# Side-chain replacements in a nanobody against a KTSC domain protein

The starting design is a nanobody (VHH) modelled against a KTSC domain-containing protein from Pseudomonadota. Nothing here has been tested at the bench: all structures and binding outcomes are computed.

Target sequence: MERYRNLSGESGVVAYEAGVDFIRVRFAGGDIYRYDRTRPGARHVERMKRLAQSGRGLSTYISQHVHMAYASKE

Starting nanobody: QVQLVESGGGSVQAGGSLRLSCAASGYTLSIGPVAWFRQAPGKGDERVAVIDGFSGYTNYADSVKGRFTISQDNAKNTVYLQMNSLKPEDTALYYCASSRLTDDDEIEWNWGQGTQVTVSS

Computed backbone of the complex, before any changes:
């Protein structure tokens, strides 16, 4: 996984792995959530990948637009 | 749009405790990461605590670590700041802020009006 930079300092995301059609997100508590085309869908995944790579806004986006709509919890 | 209303401020003797509340209202079904800030007279803003309620992540400024605890009640759309072992240096206007994304993927903070905390020696 790549380190999430957390440039705004507000996020519990510590790392992510971006694939072609998915993103896996590791949180500070150790949980890993997978987001893909099935849940929450491709448009969300693409924006989440962009935010993850920028180091800003990923937690804010999840809270406001994705909520509990992950494909799986590992 | 999230609206934030702080309460629970007041005057207390050094060593005392206060619990601040930040109630979110409006048409948003959830709130994002939430922080408590404070501004003491003649000083800039200091972010004293942050919570990301989805993960349970919390973080504290060194100046308050071990004395302040941030928590969230999602059913009430409310964030709390429990302040223990208060010191005169904790005297400030305390305000909560929630994060949101702009159309350009920038974080903006929605600010409450704040609640005054005064700690007497």
């Amino acid at each position: 996984m790549e380190r999430y930079r957390n440039l705004s300092g507000e996020s519990g995301v510590v790392a992510y792995e971006a694939g072609v059609d998915f993103i896996r997100v590791r949180f500070a508590g150790g949980d890993i959530y997978r987001y893909d085309r099935t849940r929450p869908g491709a448009r969300h995944v693409e924006r989440m990948k962009r935010l993850a790579q920028s180091g800003r806004g990923l937690s804010t986006y999840i809270s406001q637009h994705v909520h509990m709509a992950y494909a799986s919890k590992e | 749009q999230v609206q934030l209303v702080e309460s629970g401020g007041g005057s207390v003797q050094a060593g005392g405790s206060l619990r601040l509340s930040c109630a979110a209202s409006g048409y948003t079904l959830s709130i994002g990461p939430v922080a408590w800030f404070r501004q003491a007279p003649g000083k800039g803003d200091e972010r004293v605590a942050v919570i990301d309620g989805f993960s349970g992540y919390t973080n504290y400024a060194d100046s308050v670590k071990g004395r302040f605890t941030i928590s969230q009640d999602n059913a009430k759309n409310t964030v709390y700041l429990q302040m223990n072992s208060l010191k005169p240096e904790d005297t400030a206007l305390y305000y909560c802020a929630s994060s949101r994304l702009t159309d350009d993927d920038e974080i903006e903070w929605n600010w409450g009006q704040g609640t005054q905390v005064t700690v007497s020696s």

Residues are numbered sequentially along each chain, without an antibody numbering scheme.

The nanobody spans a target loop around Glu10, a strand carrying Phe27, and helical stretches at Arg47 to Leu51 and Ser59 to Val66. In CDR1, Ser30 hydrogen-bonds to target Ser63 and His67. In CDR2, Asp52 and Tyr57 meet the Glu10 loop, while Phe54 and Ser55 rest on target Phe27. CDR3 lies along the helices, where its Asp105 forms salt bridges with target Arg47 and Arg50. The binder's own Arg47, in the framework, bonds to the backbone of the Glu10 loop.

Each variant carries one replacement in the binder and is compared with the baseline, the best design up to that point.

## 1. Phe54Trp

The binder bearing Phe54Trp is predicted to engage the target about as tightly as the baseline does. In CDR2, Phe54 lies against target Phe27, Tyr33 and Met68. Tryptophan keeps these neighbors and also reaches target Tyr70. CDR3 gains backbone hydrogen bonds, but binder Ser30 loses its bond to target Ser63, and packing on target Thr60 thins. This hydrophobic patch seems to accept a larger ring without rewarding it. Phe54 stays.

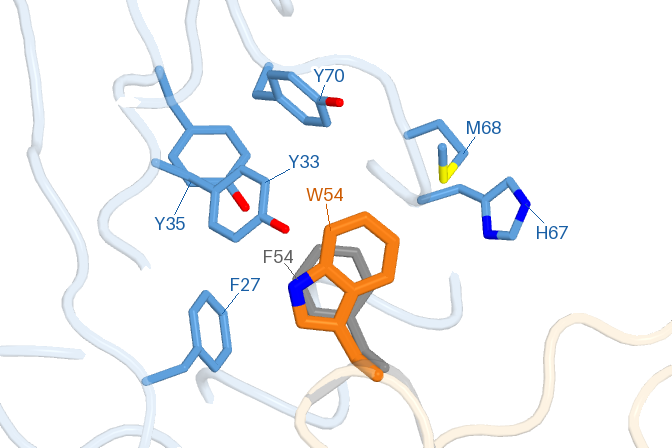
Phe54Trp near target Phe27, Tyr33, Met68 and Tyr70, with the old side chain in gray, the new one in orange and target residues in blue. Dashes in these pictures mark polar contacts in a single prediction; the text follows the consensus of the predictions, so the two can differ.

## 2. Ile107Leu

The Ile107Leu variant's affinity is estimated to be higher than the baseline's. Isoleucine at this CDR3 position touches target Glu10 and Gly57, whereas leucine touches Gly57 and Thr60. Binder Leu101 gives up its own contact with Thr60, and the backbone of binder Thr102 gains a hydrogen bond to target Arg47. Leucine branches farther from the backbone than isoleucine, which may fit the surface by the start of the helix better. Leu107 enters the baseline.

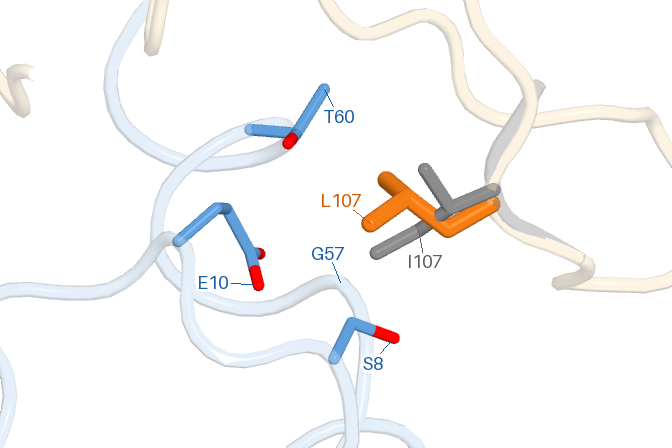
Ile107Leu beside target Ser8, Glu10, Gly57 and Thr60.

## 3. Ile31Val

The Ile31Val variant is expected to lose a great deal of affinity. Ile31, in CDR1, meets the target only through a backbone hydrogen bond to Gln64, which valine could make equally well. Yet the variant yields no reliable bound arrangement. The contacts do not explain this, though the longer side chain may support the shape of CDR1. Ile31 is retained.

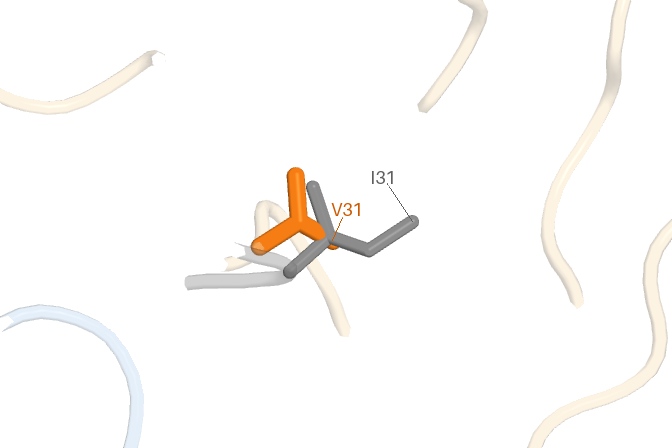
Ile31Val, with no target residue near enough to be drawn.

## 4. Leu107Val

With Leu107Val, the modelled binder holds the target less tightly than the baseline does. Leucine covers target Gly57 and Thr60, while valine contacts only target Ser8. Binder Leu101 picks up Gly57, but the bond from binder Thr102 to target Arg47 disappears. Valine is probably too short to fill the same space, and the baseline keeps leucine.

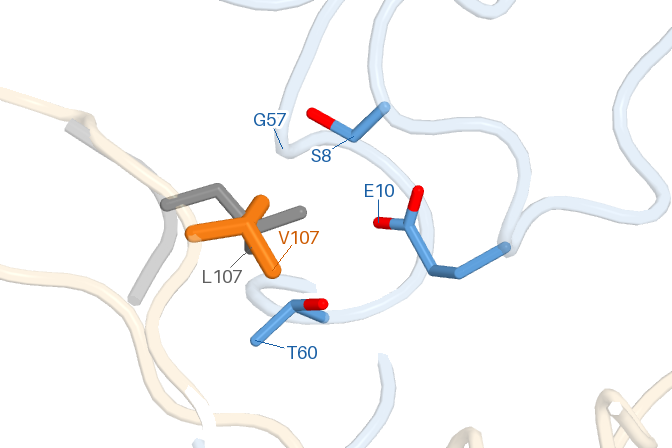
Leu107Val with target Ser8, Glu10, Gly57 and Thr60.

## 5. Asp52Phe

The estimated affinity of the Asp52Phe variant is far below the baseline's. Asp52, in CDR2, hydrogen-bonds to the backbone of target Gly12 and to target Ser59, linking the loop and the helix. With phenylalanine, the complex cannot be modelled with confidence. The ring can make neither bond and is likely too bulky for this polar junction. Asp52 remains.

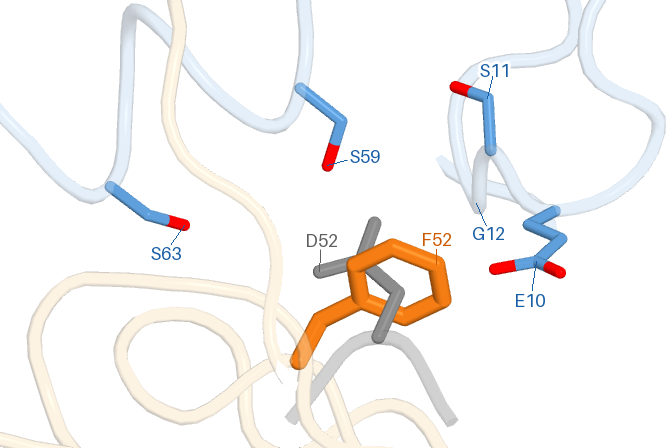
Asp52Phe among target Glu10, Ser11, Gly12, Ser59 and Ser63.

## 6. Asp105Gly

The Asp105Gly variant is predicted to lose affinity. The CDR3 aspartate pairs with target Arg47 and Arg50 and leans on target Leu51. Glycine makes no lasting contact, and binder Thr102 also loses its bond to target Arg47. Removing a negative charge from this basic helix face is the likely cost, perhaps along with a looser loop. The replacement is dropped.

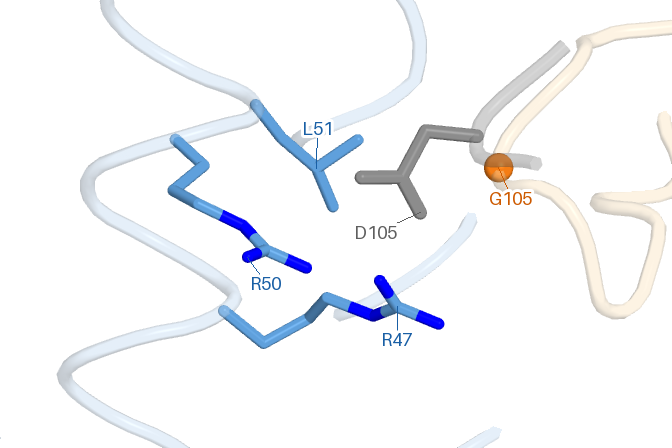
Asp105Gly opposite target Arg47, Arg50 and Leu51.

## 7. Gly32Pro

The binder bearing Gly32Pro is computed to engage the target more tightly than the baseline does. Glycine in CDR1 only grazes target Ser63, and proline brushes both Thr60 and Ser63. Binder Ser30 gains a hydrogen bond to target His67, and binder Asp52 settles against target Gly12. Meanwhile, binder Ile31 and Ser99 lose backbone bonds to target Gln64.

With such mixed changes, the benefit may come from stiffness: proline restricts the backbone and could hold CDR1 near its bound shape. Pro32 joins Leu107 in the baseline.

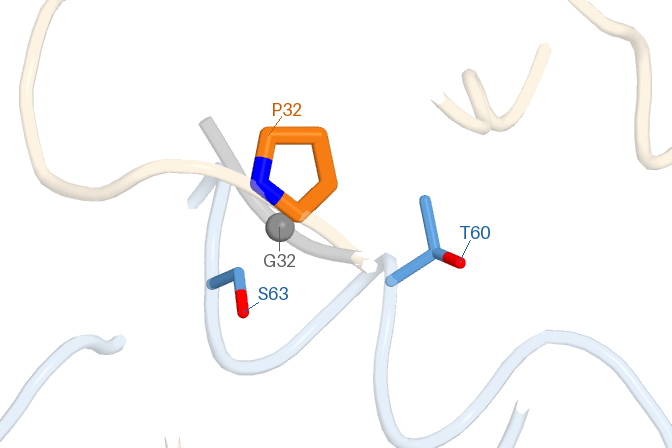
Gly32Pro next to target Thr60 and Ser63.

## 8. Ser55Thr

The Ser55Thr variant's affinity is estimated to be lower than the baseline's. Serine in CDR2 rests on target Phe27, and threonine keeps that contact while adding target Gly12. The extra contact does not account for a loss. Possibly a branch so near the backbone sits poorly in this part of the loop. Threonine is not adopted.

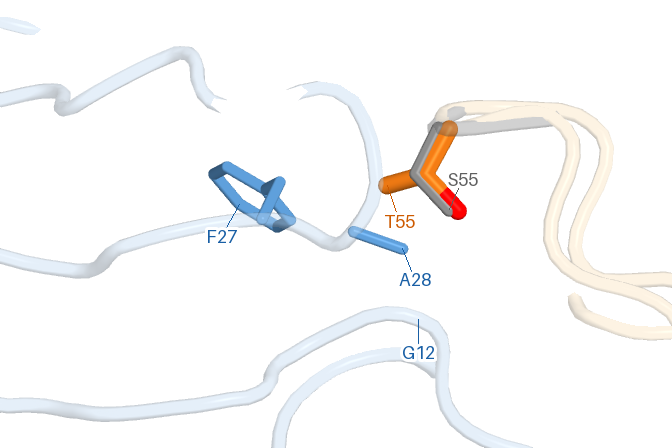
Ser55Thr near target Gly12, Phe27 and Ala28.

## 9. Tyr57Phe

The Tyr57Phe variant is expected to keep roughly the baseline's affinity. Either ring at this CDR2 position lies across target Glu10, Ser11, Gly12 and Ala28. These mostly small residues can offer a flat side chain close access to the backbone, and the tyrosine hydroxyl appears to add little. With no clear gain, Tyr57 stays.

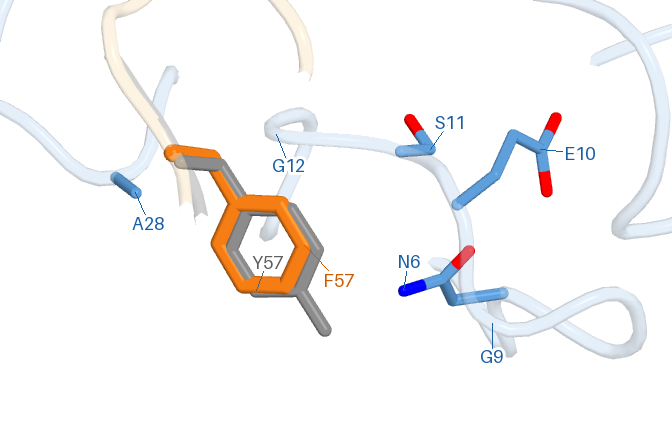
Tyr57Phe against target Glu10, Ser11, Gly12 and Ala28.

## 10. Asp52Gln

The binder carrying Asp52Gln is predicted to hold the target far less tightly than the baseline does. Glutamine preserves the hydrogen bonds to target Gly12 and Ser59 but no longer packs against Gly12, which binder Ser55 now touches. Binder Ser30 loses its bond to target Ser63, and binder Phe54 leaves target Ile62.

Matching the hydrogen bonds is evidently not enough. Together with the phenylalanine result, this suggests that the site needs aspartate's short reach, its charge, or both. The baseline is unchanged.

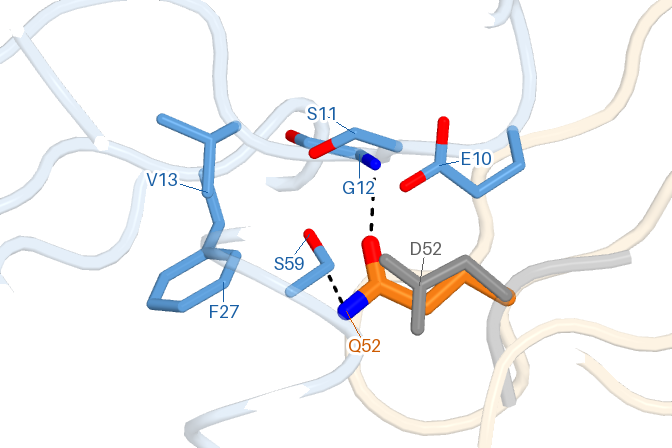
Asp52Gln with target Ser11, Gly12, Val13, Phe27 and Ser59.

## 11. Ser99Tyr

The computed affinity of the Ser99Tyr variant falls below the baseline's. Ser99, in CDR3, both touches and hydrogen-bonds to target Thr60. Tyrosine packs against Thr60 and target Glu10 but gives up the bond. Binder Phe54 and Leu107 gain contacts, while binder Asp52 loses its packing on target Gly12. A small, well-placed hydroxyl seems to be worth more here than added surface. Ser99 is kept.

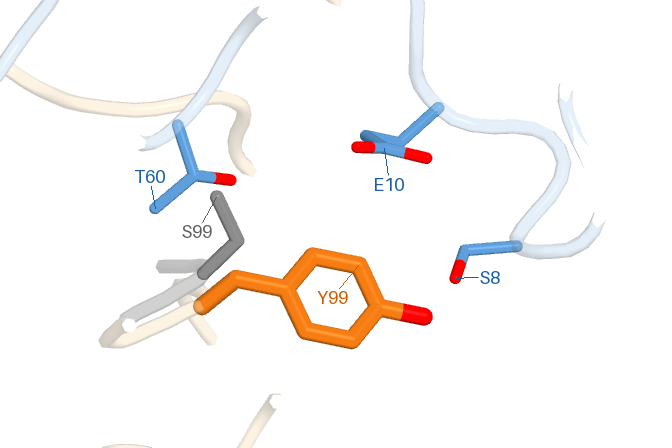
Ser99Tyr beside target Ser8, Glu10 and Thr60.

## 12. Leu107Ser

The Leu107Ser variant is predicted to lose much of its affinity. In this baseline, leucine sits against target Thr60, whereas serine merely skims target Arg56 and Gly57. Binder Pro33 and Leu101 gain contact with Thr60, but the bond from binder Thr102 to target Arg47 is again lost. The penalty is larger than the one seen with valine, consistent with a need for both length and nonpolar surface. Leucine remains.

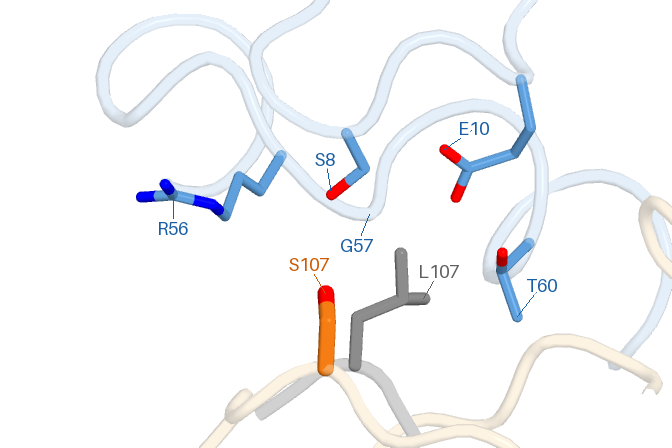
Leu107Ser near target Arg56, Gly57 and Thr60.

## 13. Ser55Arg

The binder bearing Ser55Arg is modelled to engage the target far more tightly than the baseline does. Serine touches only target Phe27. Arginine runs along target Gly12, Phe27 and Ser59 and hydrogen-bonds to Ser59 and Ser63, while its backbone bonds to the backbone of target Ala28 and Gly29. In CDR1, Leu29 gains contact with target Val66, and the Ile31 backbone bonds to target Ser63. Binder Phe54 withdraws from target Phe27, Ile62 and Met68.

Arginine makes no salt bridge here. Its advantage probably lies in a long, unbranched stem that packs on the way to the helix, where its tip can donate hydrogen bonds. Arg55 is carried forward with Pro32 and Leu107.

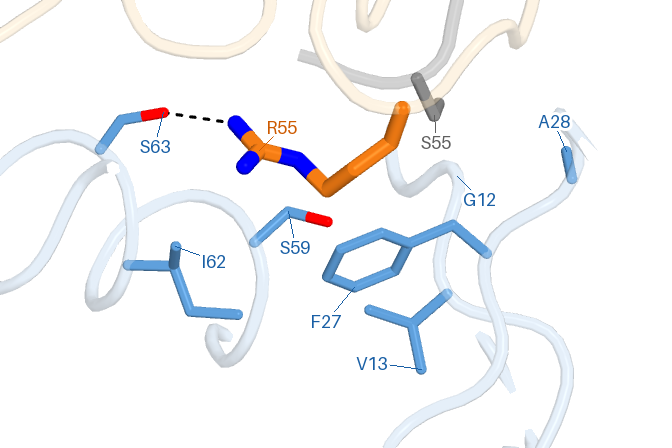
Ser55Arg among target Gly12, Phe27, Ala28, Ser59 and Ser63.

## 14. Tyr57Asn

The Tyr57Asn variant's affinity is estimated to be far lower than the baseline's. Tyrosine still covers target Glu10, Ser11, Gly12 and Ala28, but with asparagine no dependable binding mode emerges. Since phenylalanine was tolerated earlier, the missing ring is the likely cause: a short amide cannot cover the same surface. Tyr57 is retained.

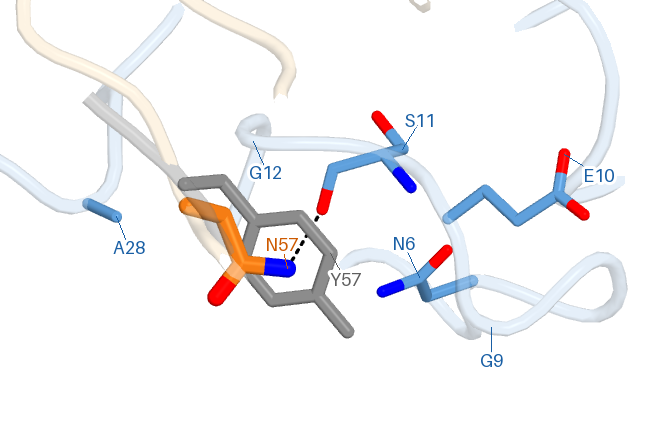
Tyr57Asn facing target Glu10, Ser11, Gly12 and Ala28.

## 15. Leu107Ile

The Leu107Ile variant, which restores the starting residue, is expected to lose affinity. Both isomers now touch target Gly57 and Thr60, so their own contacts do not separate them. However, binder Leu29 loses contact with target Gln64, and binder Leu101 with target Thr60. The preference for leucine persists alongside Pro32 and Arg55, plausibly because of where the side chain branches. Leu107 stays.

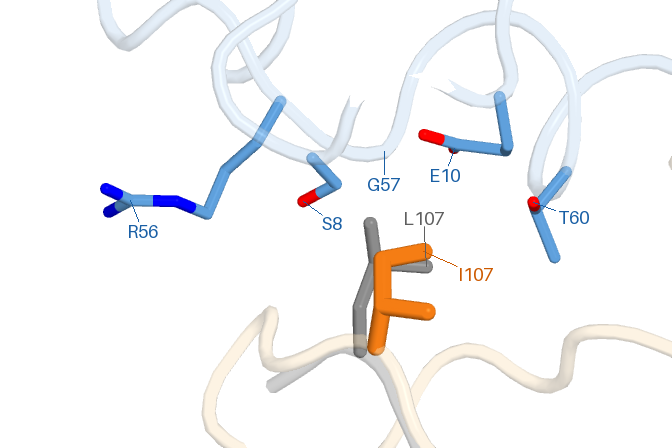
Leu107Ile with target Ser8, Glu10, Arg56, Gly57 and Thr60.

## 16. Arg55Tyr

With Arg55Tyr, the binder is predicted to engage the target far less tightly than the baseline does. Tyrosine keeps the contact with target Phe27 and the backbone bond to target Gly29. It loses arginine's hydrogen bonds to target Ala28, Ser59 and Ser63, along with the packing on Gly12 and Ser59. Binder Ile31, Pro33 and Leu101 also shed contacts with the helix. Size alone seems insufficient, as a rigid ring is unlikely to follow arginine's path. Arg55 is kept.

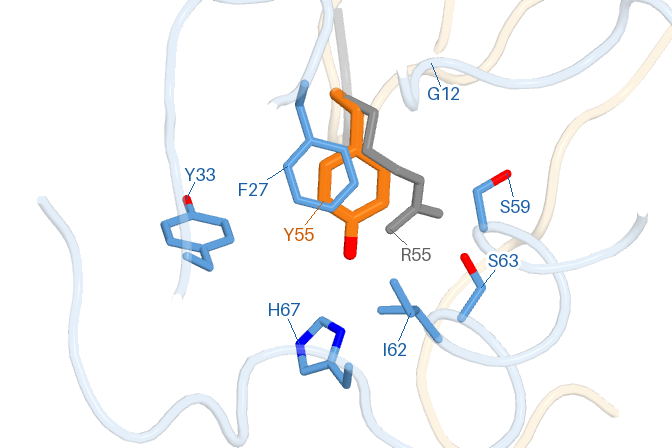
Arg55Tyr near target Gly12, Phe27, Ser59 and Ser63.

## The resulting design

The best design overall is Gly32Pro + Ser55Arg + Ile107Leu. It is predicted to bind far more strongly than the starting nanobody, and its interface is modelled with confidence.

Final nanobody: QVQLVESGGGSVQAGGSLRLSCAASGYTLSIPPVAWFRQAPGKGDERVAVIDGFRGYTNYADSVKGRFTISQDNAKNTVYLQMNSLKPEDTALYYCASSRLTDDDELEWNWGQGTQVTVSS

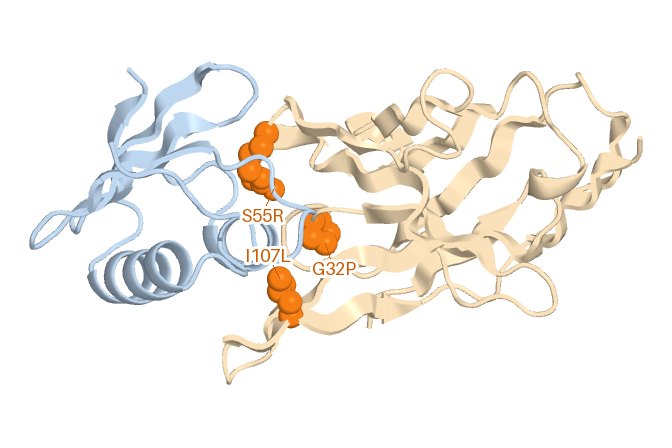
The whole final complex, with the target in pale blue, the binder in pale orange and the side chains that differ from the start as orange spheres.

## What this target wants from a binder

The predictions favor a CDR2 that ties the target's Glu10 loop to its Ser59 helix. At binder position 55 they favor arginine, long and flexible enough to pass target Phe27 and bond to Ser59 and Ser63. Position 52 does best with a compact aspartate between target Gly12 and Ser59. Position 57 calls for an aromatic ring, with or without a hydroxyl. Position 54 appears more forgiving, although only phenylalanine and tryptophan are compared.

In CDR3, the predictions favor leucine at 107 against target Gly57 and Thr60, serine at 99 bonded to Thr60, and aspartate at 105 facing target Arg47. In CDR1, they favor proline at 32 and isoleucine at 31, both perhaps for the shape they give the loop.

They argue against enlarging binder positions 52 or 99, shortening 31 or 107, removing the ring at 57 or the acid at 105, and placing threonine or tyrosine at 55. Added contact alone does not reliably raise predicted affinity on this surface, where reach, shape and the placement of polar groups appear to matter more.